Side-chain changes in an antibody Fv designed against Prophage PssSM-02

Target, Prophage PssSM-02: MSTYPYIATITVSTENFGGDVEATENPGIRVGLEAVTETLKKVHFVNTLAAPDGATHICVTLDNGLSYYGPIVNGHAELEGGWIAFECDMLTPQELGL

Starting Fv, numbered sequentially along each chain: VH: EVQLQESGPSLVKPSQTLSLTCSVTGDSISSKTWSWIRKFPGNKLEYMGYISSDGTYVYHPSLKSRISITRDTSKNQHYLQLSSVTTEDTATYYCANGSHDYWGEGTLVTVSA VL: DIVLTQSPATLSVTPGDSVSLSCRASQSVDFILHWYQQKSHESPRLLIKYASIRASGIPSRFSGSGSGTDFTLSINSVETEDFGMYFCQQEGEQPKTFGGGTKLEIK

In silico complex, binder last:
Amino acid sequence: MSTYPYIATITVSTENFGGDVEATENPGIRVGLEAVTETLKKVHFVNTLAAPDGATHICVTLDNGLSYYGPIVNGHAELEGGWIAFECDMLTPQELGL
Amino acid sequence: EVQLQESGPSLVKPSQTLSLTCSVTGDSISSKTWSWIRKFPGNKLEYMGYISSDGTYVYHPSLKSRISITRDTSKNQHYLQLSSVTTEDTATYYCANGSHDYWGEGTLVTVSA
Amino acid sequence: DIVLTQSPATLSVTPGDSVSLSCRASQSVDFILHWYQQKSHESPRLLIKYASIRASGIPSRFSGSGSGTDFTLSINSVETEDFGMYFCQQEGEQPKTFGGGTKLEIK
Repeated sequence: MSTYPYIATITVSTENFGGDVEATENPGIRVGLEAVTETLKKVHFVNTLAAPDGATHICVTLDNGLSYYGPIVNGHAELEGGWIAFECDMLTPQELGL
Repeated sequence: EVQLQESGPSLVKPSQTLSLTCSVTGDSISSKTWSWIRKFPGNKLEYMGYISSDGTYVYHPSLKSRISITRDTSKNQHYLQLSSVTTEDTATYYCANGSHDYWGEGTLVTVSA
Repeated sequence: DIVLTQSPATLSVTPGDSVSLSCRASQSVDFILHWYQQKSHESPRLLIKYASIRASGIPSRFSGSGSGTDFTLSINSVETEDFGMYFCQQEGEQPKTFGGGTKLEIK
């Protein structure tokens, strides 16, 4: 991912989004969203994200109102940015032609 | 619990179209991705293609001219059609969800004159 | 197409042995490599997803490792219910492809 066309709120949590025990919300994050497979999405973000210890799930809510939620499978983070891969069947804006 | 079940004929003649149905219970097919996979004699698996949550599809390039994956959300079913079959299409056919943690029981289809 | 080469083709072991099964990709698939078990007359069963994550309900004696081109499925202390075929599958590049399988059989 080489661009960050969206502004999003990224919420990282220790359980399913709807039943979270611990969740950390990161508003105003510049992101790119990539469909790696039809069921795996990767969110690329600038800077760092706060997350609870033992985080298992992520929700990416774009400024256009679309939300992408699922269990985290992998990730990479540095001070300048990173990415999180998570399972999600919902199509990205690019896949929807938006 | 999500359950998948394949149905269709077990014997198809060469040059005919193989048609299979996958019936899904325990989840709606309209929000998910659904796949077809086949297993040839000799334990060779081939990923045939999938249909996405919005009804778009991706097919294995070697099958692109002969395959169709479609769905009927009102029946909660998705379908495989494979045209112009040969004996090389003899295989056990499986449907699965997009993450492949739910599979149908599989159905053996023999292509024979 | 990405070719997945599994080795060995057959592995004969006694229950209680620990084993490792290899899957090598002809080019990098990053971490997008899955492992399946298939017993006779059964459907494939997802064991390990994304190289190292156990699927729901999979016993902890199964583990996966690797990235890029070299991947390993490990079974610690094989049980009698573990005998059967094991396949790797990549989704890093279309078309999605499977390895040729490793047969785990009783010695």

All structures and outcomes below are computed predictions rather than measurements, and real binding may differ.

Step 1. Heavy-chain Thr33→Asn replaces a CDR-H1 residue that rests against target Glu38 and hydrogen-bonds to target Asp89 through its backbone and side chain. With this change, binding is expected to weaken. Asn33 bonds to the backbone of Glu38 but lets go of Asp89, suggesting that an amide cannot reproduce the geometry of the short hydroxyl side chain.

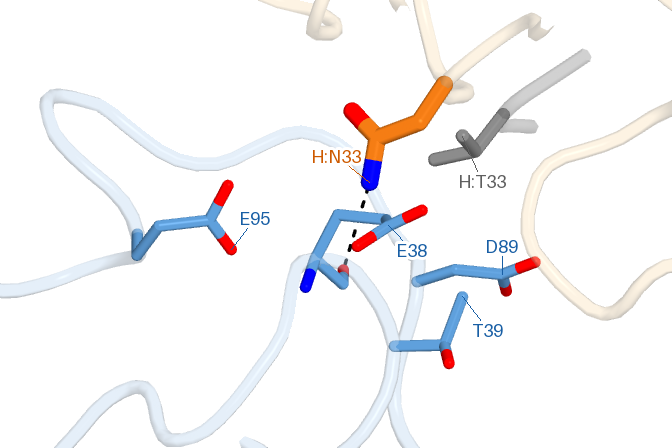
Heavy-chain Thr33→Asn, with the old side chain in gray, the new one in orange, and target Glu38, Thr39, Asp89 and Glu95 in blue. The close-ups each come from a single predicted structure, whose polar contacts are dashed; the text goes by what most predictions agree on, which may be fewer bonds.

Step 2. Heavy-chain Lys32→Arg alters a CDR-H1 residue lying against target Asp89. The variant shows essentially no change in predicted affinity and is not kept. Arg32 forms a salt bridge with Asp89, while heavy-chain Thr33 loses its hydrogen bonds to the same residue, so gain and loss may cancel.

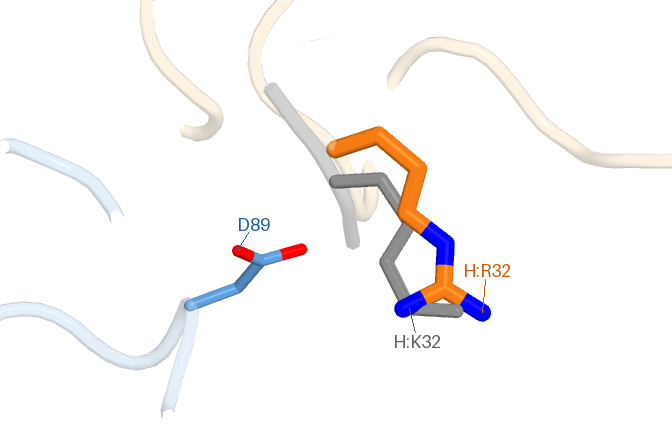
Heavy-chain Lys32→Arg, with target Asp89.

Step 3. Heavy-chain Thr33→Arg puts a long, positive side chain in place of the threonine that engages target Glu38 and Asp89. This form is predicted to grip the target far less tightly. Arg33 reaches target Glu95 in a salt bridge, but it comes close to the positive target Lys41 and gives up the bonds to Asp89. Light-chain Phe31 also leaves target Trp83. Although the site is acidic, arginine appears too long for it.

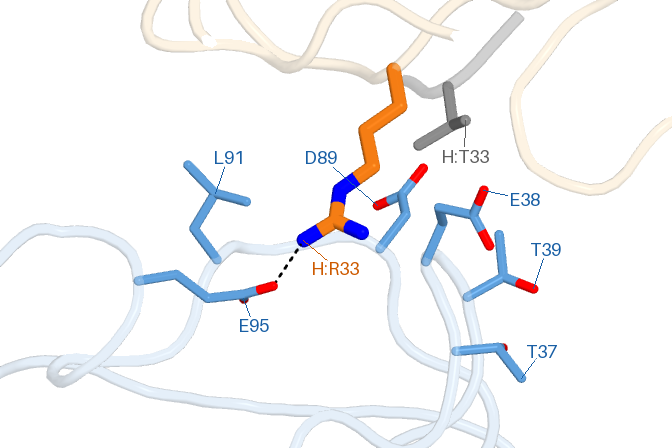
Heavy-chain Thr33→Arg, with target residues including Glu38, Asp89 and Glu95.

Step 4. Light-chain Tyr50→Arg removes a CDR-L2 ring that lies across target Leu40, Val73 and Glu87. According to the model, this likely diminishes binding greatly. The position of Arg50 is too uncertain to assign contacts. A flexible, charged side chain is probably a poor cover for the nonpolar leucine and valine.

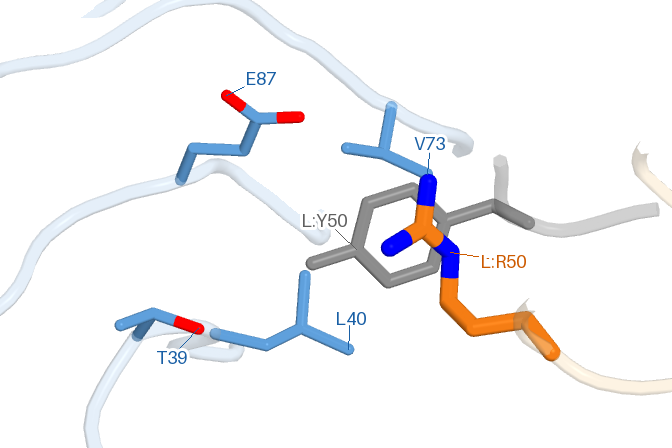
Light-chain Tyr50→Arg, with target Thr39, Leu40, Val73 and Glu87.

Step 5. Heavy-chain Ser53→Val changes a CDR-H2 residue that only grazes target Asp89 and Leu91. In predicted binding, this is an improvement over the baseline. Val53 settles against Asp89, although light-chain Phe31 loses contact with target Trp83. The compact, branched side chain plausibly fills space that serine leaves open. Val53 joins the baseline.

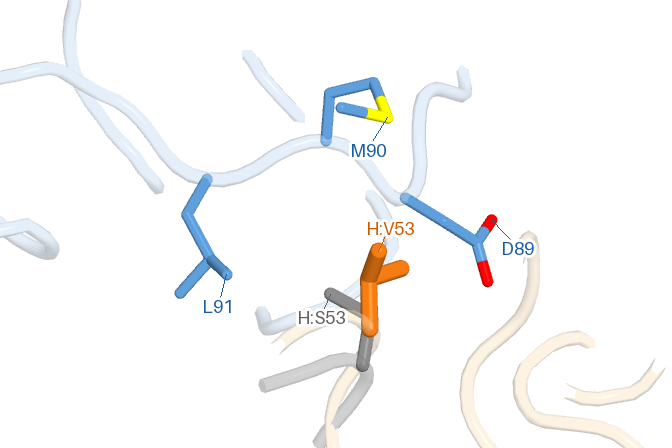
Heavy-chain Ser53→Val, with target Asp89, Met90 and Leu91.

Step 6. Light-chain Ile32→Asn introduces a polar group where CDR-L1 meets target Val36. The variant is computed to perform far worse than the baseline. Asn32 loses Val36 and only brushes target Leu40, which suggests that the hydrophobic pairing of isoleucine and valine matters.

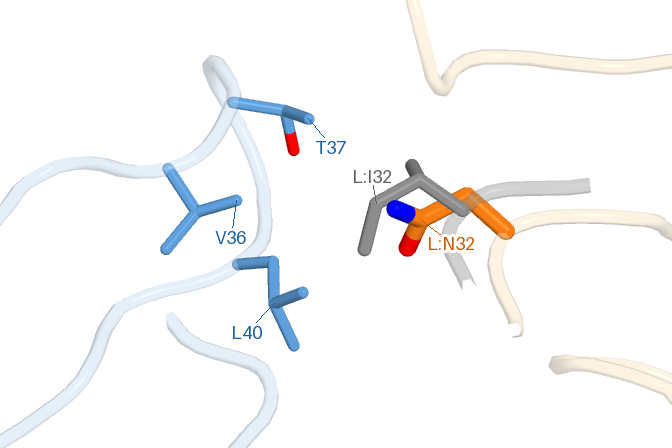
Light-chain Ile32→Asn, with target Val36, Thr37 and Leu40.

Step 7. Light-chain Lys49→Leu neutralizes a framework residue that forms a salt bridge with target Glu87. Once it is applied, the modelled hold on the target weakens. Leu49 scarcely reaches Glu87, and light-chain Phe31 regains target Trp83. The missing charge pair is the likely cost.

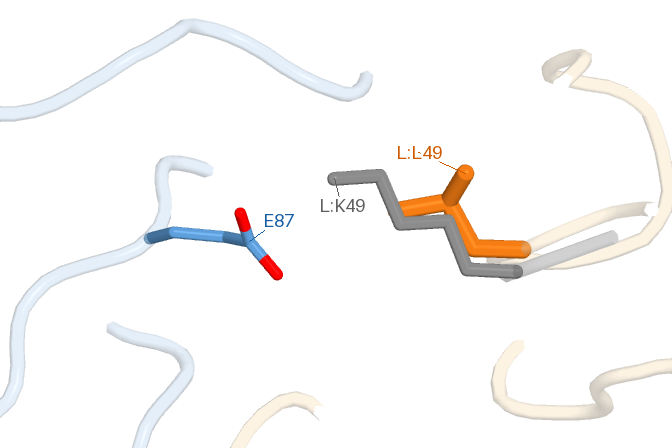
Light-chain Lys49→Leu, with target Glu87.

Step 8. Heavy-chain Thr33→Ser trims a methyl group from the residue that contacts target Glu38 and bonds to target Asp89. Predicted affinity is about the same, and the baseline keeps threonine. Ser33 preserves these interactions, and light-chain Phe31 again meets target Trp83. The hydroxyl and small size seem to matter more than the methyl.

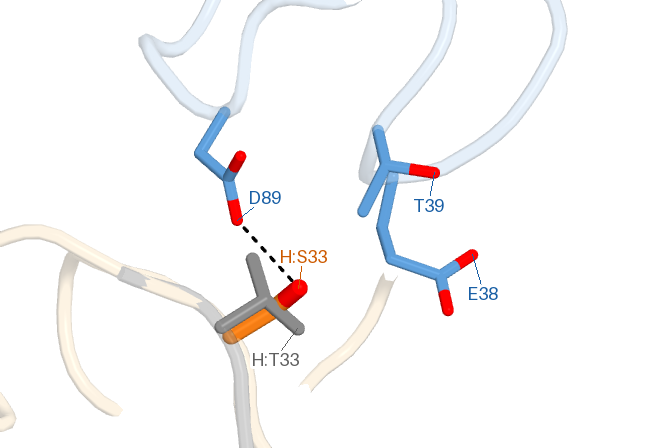
Heavy-chain Thr33→Ser, with target Glu38, Thr39 and Asp89.

Step 9. Light-chain Ile53→Phe enlarges a CDR-L2 residue seated on target Val73. This form is expected to grip less tightly. Phe53 makes only glancing contact with target Ile72 and Val73, so the flat ring apparently fits less well than a branched aliphatic group, though both are hydrophobic.

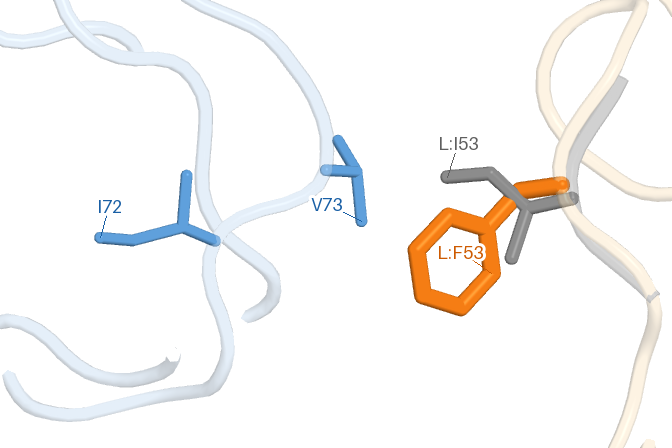
Light-chain Ile53→Phe, with target Ile72 and Val73.

Step 10. Light-chain Tyr50→Val puts a small nonpolar residue in place of the ring spanning target Leu40, Val73 and Glu87. The model indicates that binding likely falls sharply. Val50 retains only Val73. Light-chain Lys49 now rests against Glu87, but light-chain Phe31 and Ile53 lose Leu40 and Val73, respectively. Together with step 4, this suggests that the broad ring is needed to cover the patch.

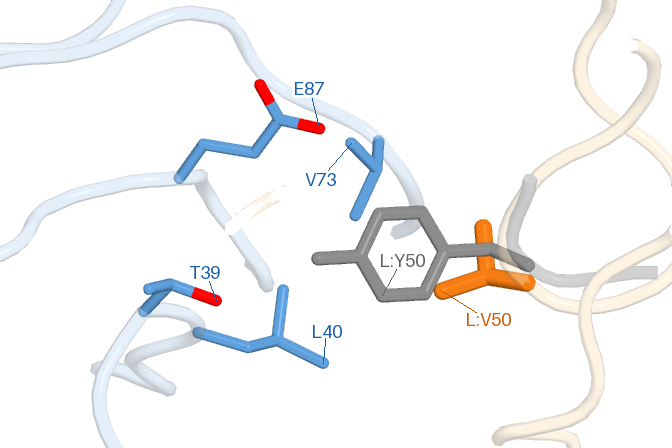
Light-chain Tyr50→Val, with target Thr39, Leu40, Val73 and Glu87.

Step 11. Heavy-chain Lys32→Tyr replaces a lysine that, in the present baseline, only skims target Asp89. For predicted binding, this is a setback. Tyr32 engages Asp89 no better, and heavy-chain Thr33 loses its side-chain bond to that residue, while light-chain Ile32 gains target Leu40. Since arginine is tolerated at position 32, losing the positive charge near Asp89 may be part of the cost.

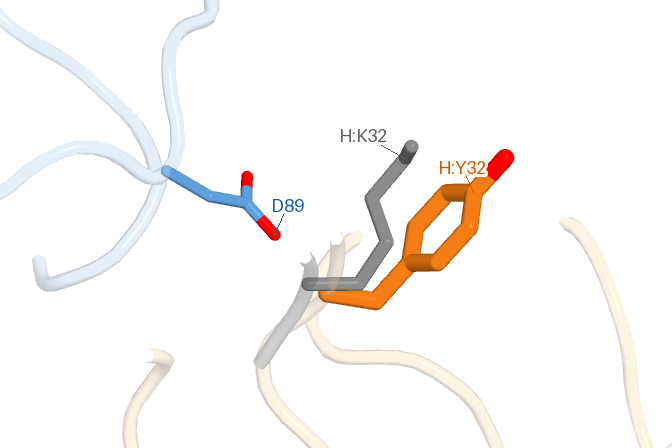
Heavy-chain Lys32→Tyr, with target Asp89.

Step 12. Heavy-chain Val53→His exchanges the valine resting on target Asp89 for a larger, polar ring. The variant is predicted to perform worse than the baseline. His53 hydrogen-bonds to target Glu95 and the Asp89 backbone and lies against target Met90 and Thr92, and further packing appears elsewhere. However, heavy-chain Thr33 loses its side-chain bond to Asp89, and heavy-chain Asp54 leaves target Leu91. The ring may unsettle its neighbors, though the contacts alone do not clearly explain the result.

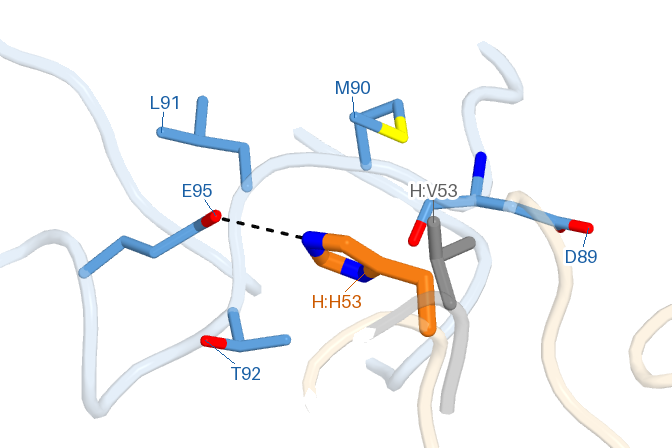
Heavy-chain Val53→His, with target Asp89, Met90, Leu91, Thr92 and Glu95.

Step 13. Heavy-chain Ser99→Arg lengthens a CDR-H3 residue that hardly reaches target Thr39 and Glu87. With this change, binding is expected to strengthen. Arg99 lies along both residues and forms a salt bridge with target Asp89, with no contact lost elsewhere. Unlike the arginine of step 2, it pairs with Asp89 while heavy-chain Thr33 stays bonded, which probably explains the benefit. Arg99 is carried forward alongside Val53.

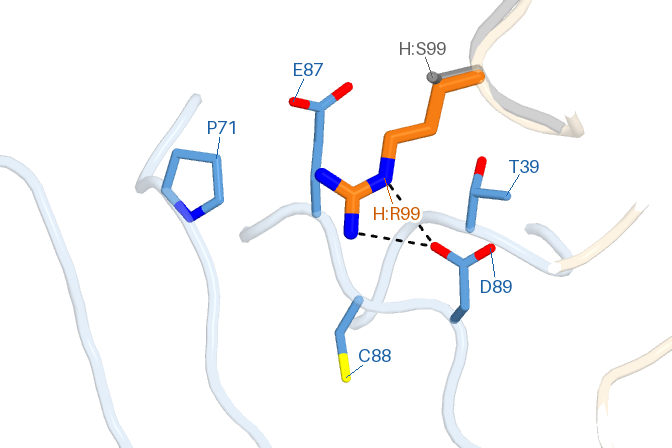
Heavy-chain Ser99→Arg, with target residues including Thr39, Glu87 and Asp89.

Step 14. Heavy-chain Asp54→Gly removes a CDR-H2 side chain that leans on target Leu91. Computed affinity is little changed, and aspartate stays in the baseline. Gly54 keeps only marginal contact with Leu91, so the pairing of a charged group with leucine probably contributes little.

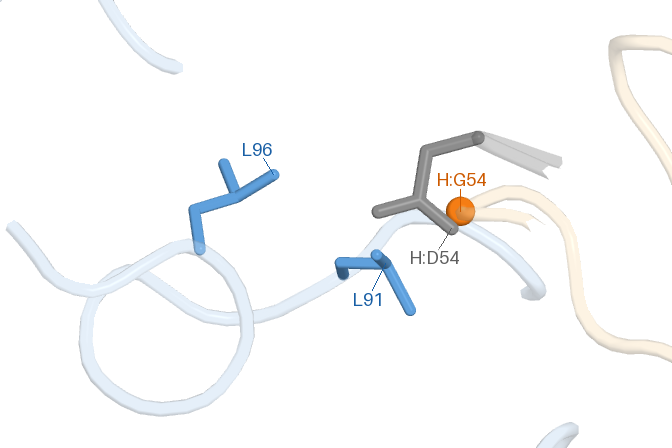
Heavy-chain Asp54→Gly, with target Leu91 and Leu96.

Step 15. Heavy-chain Thr33→Asp places a carboxylate where threonine meets target Glu38 and Asp89. This form is modelled as holding the target much less tightly. Asp33 sits against the negative Glu38 and no longer bonds to Asp89. Heavy-chain Val53 and Asp54 lose target Asp89 and Leu91, respectively, although light-chain Phe31 gains target Val73. Charge repulsion likely loosens this side of the interface.

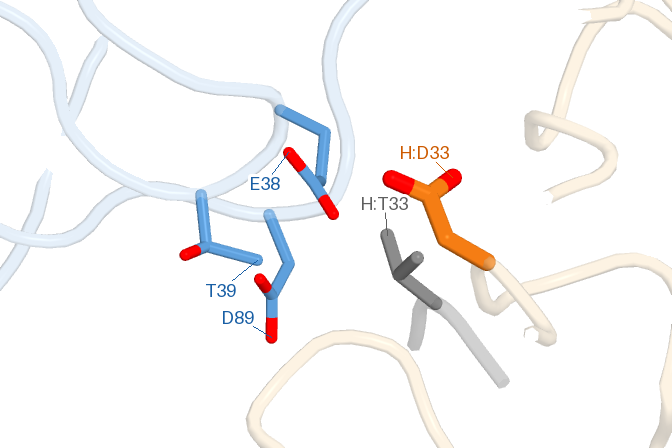
Heavy-chain Thr33→Asp, with target Glu38, Thr39 and Asp89.

Step 16. Light-chain Tyr50→Val again removes the ring covering target Leu40, Val73 and Glu87, now in a baseline containing heavy-chain Arg99. By the model's account, it likely diminishes binding, though less severely than in step 10. Val50 again keeps only Val73, light-chain Phe31 loses Leu40, and light-chain Lys49 settles against Glu87. This time light-chain Ile53 stays on Val73, which may soften the loss.

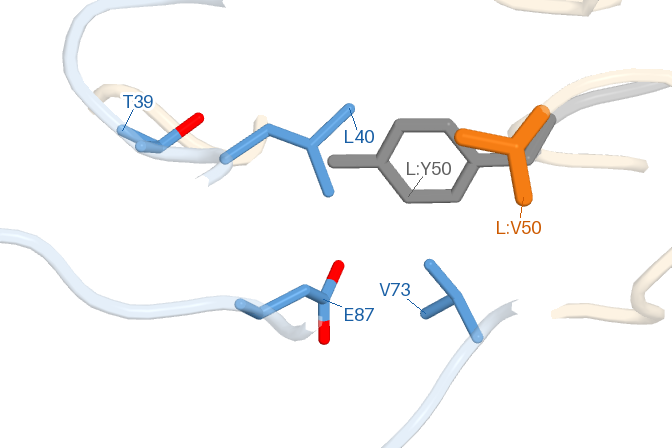
Light-chain Tyr50→Val, with target Thr39, Leu40, Val73 and Glu87.

Step 17. Heavy-chain Tyr50→His shrinks a CDR-H2 ring that rests against target Glu38. In predicted binding, this is neither a clear gain nor a clear loss, and tyrosine is retained. His50 keeps the contact and adds a hydrogen bond to Glu38, while light-chain Phe31 picks up target Ala85. Heavy-chain Thr33 and Val53 lose their interactions with target Asp89, which may offset those gains.

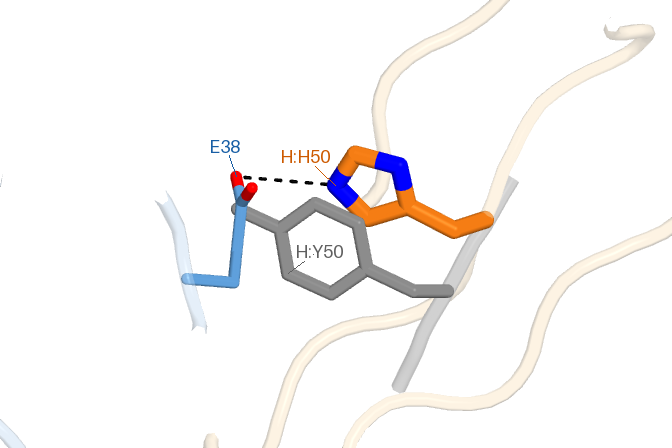
Heavy-chain Tyr50→His, with target Glu38.

The best design carries heavy-chain Ser53→Val and Ser99→Arg. It is predicted to bind far better than the starting Fv, and its interface is modelled with confidence. In this final model, heavy-chain Val53 contacts target Asp89, Met90 and Leu91, and light-chain Phe31 contacts target Leu40, Asn74 and Trp83.

Final sequence: VH: EVQLQESGPSLVKPSQTLSLTCSVTGDSISSKTWSWIRKFPGNKLEYMGYISVDGTYVYHPSLKSRISITRDTSKNQHYLQLSSVTTEDTATYYCANGRHDYWGEGTLVTVSA VL: DIVLTQSPATLSVTPGDSVSLSCRASQSVDFILHWYQQKSHESPRLLIKYASIRASGIPSRFSGSGSGTDFTLSINSVETEDFGMYFCQQEGEQPKTFGGGTKLEIK

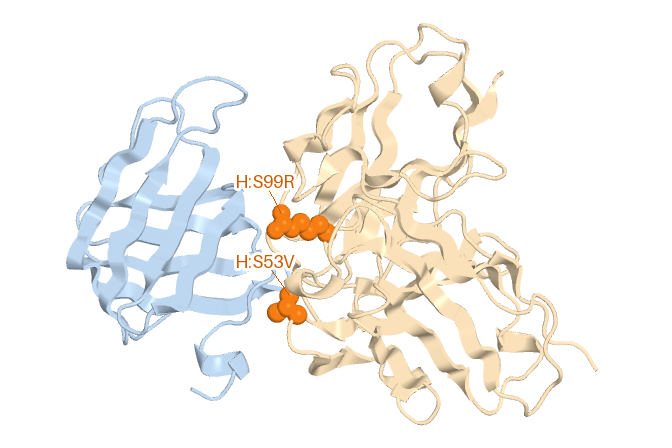
The final complex, with the target in pale blue, the binder in pale orange, and heavy-chain Val53 and Arg99 as orange spheres.

The predictions favor a binder that complements the acidic target residues Glu38, Glu87 and Asp89. On the heavy chain, this means a small hydroxyl residue, threonine or serine, at position 33, a compact valine at 53, and an arginine at 99 that reaches Asp89. Heavy-chain position 32 does better with lysine or arginine than with tyrosine, while position 50 tolerates histidine and 54 tolerates glycine. Light-chain Lys49 supplies a positive partner for target Glu87, and light-chain Lys96, which is untested, does so for target Glu38.

Over the nonpolar target residues Val36, Leu40 and Val73, the predictions favor a broad tyrosine ring at light-chain position 50 and branched, hydrophobic isoleucines at light-chain positions 32 and 53. On that chain they disfavor a small or charged residue at 50, a polar one at 32, a bulky ring at 53 and loss of the charge at 49. On the heavy chain they disfavor amide, long or acidic side chains at 33, and histidine at 53, whose added contacts come at the expense of those its neighbors already make.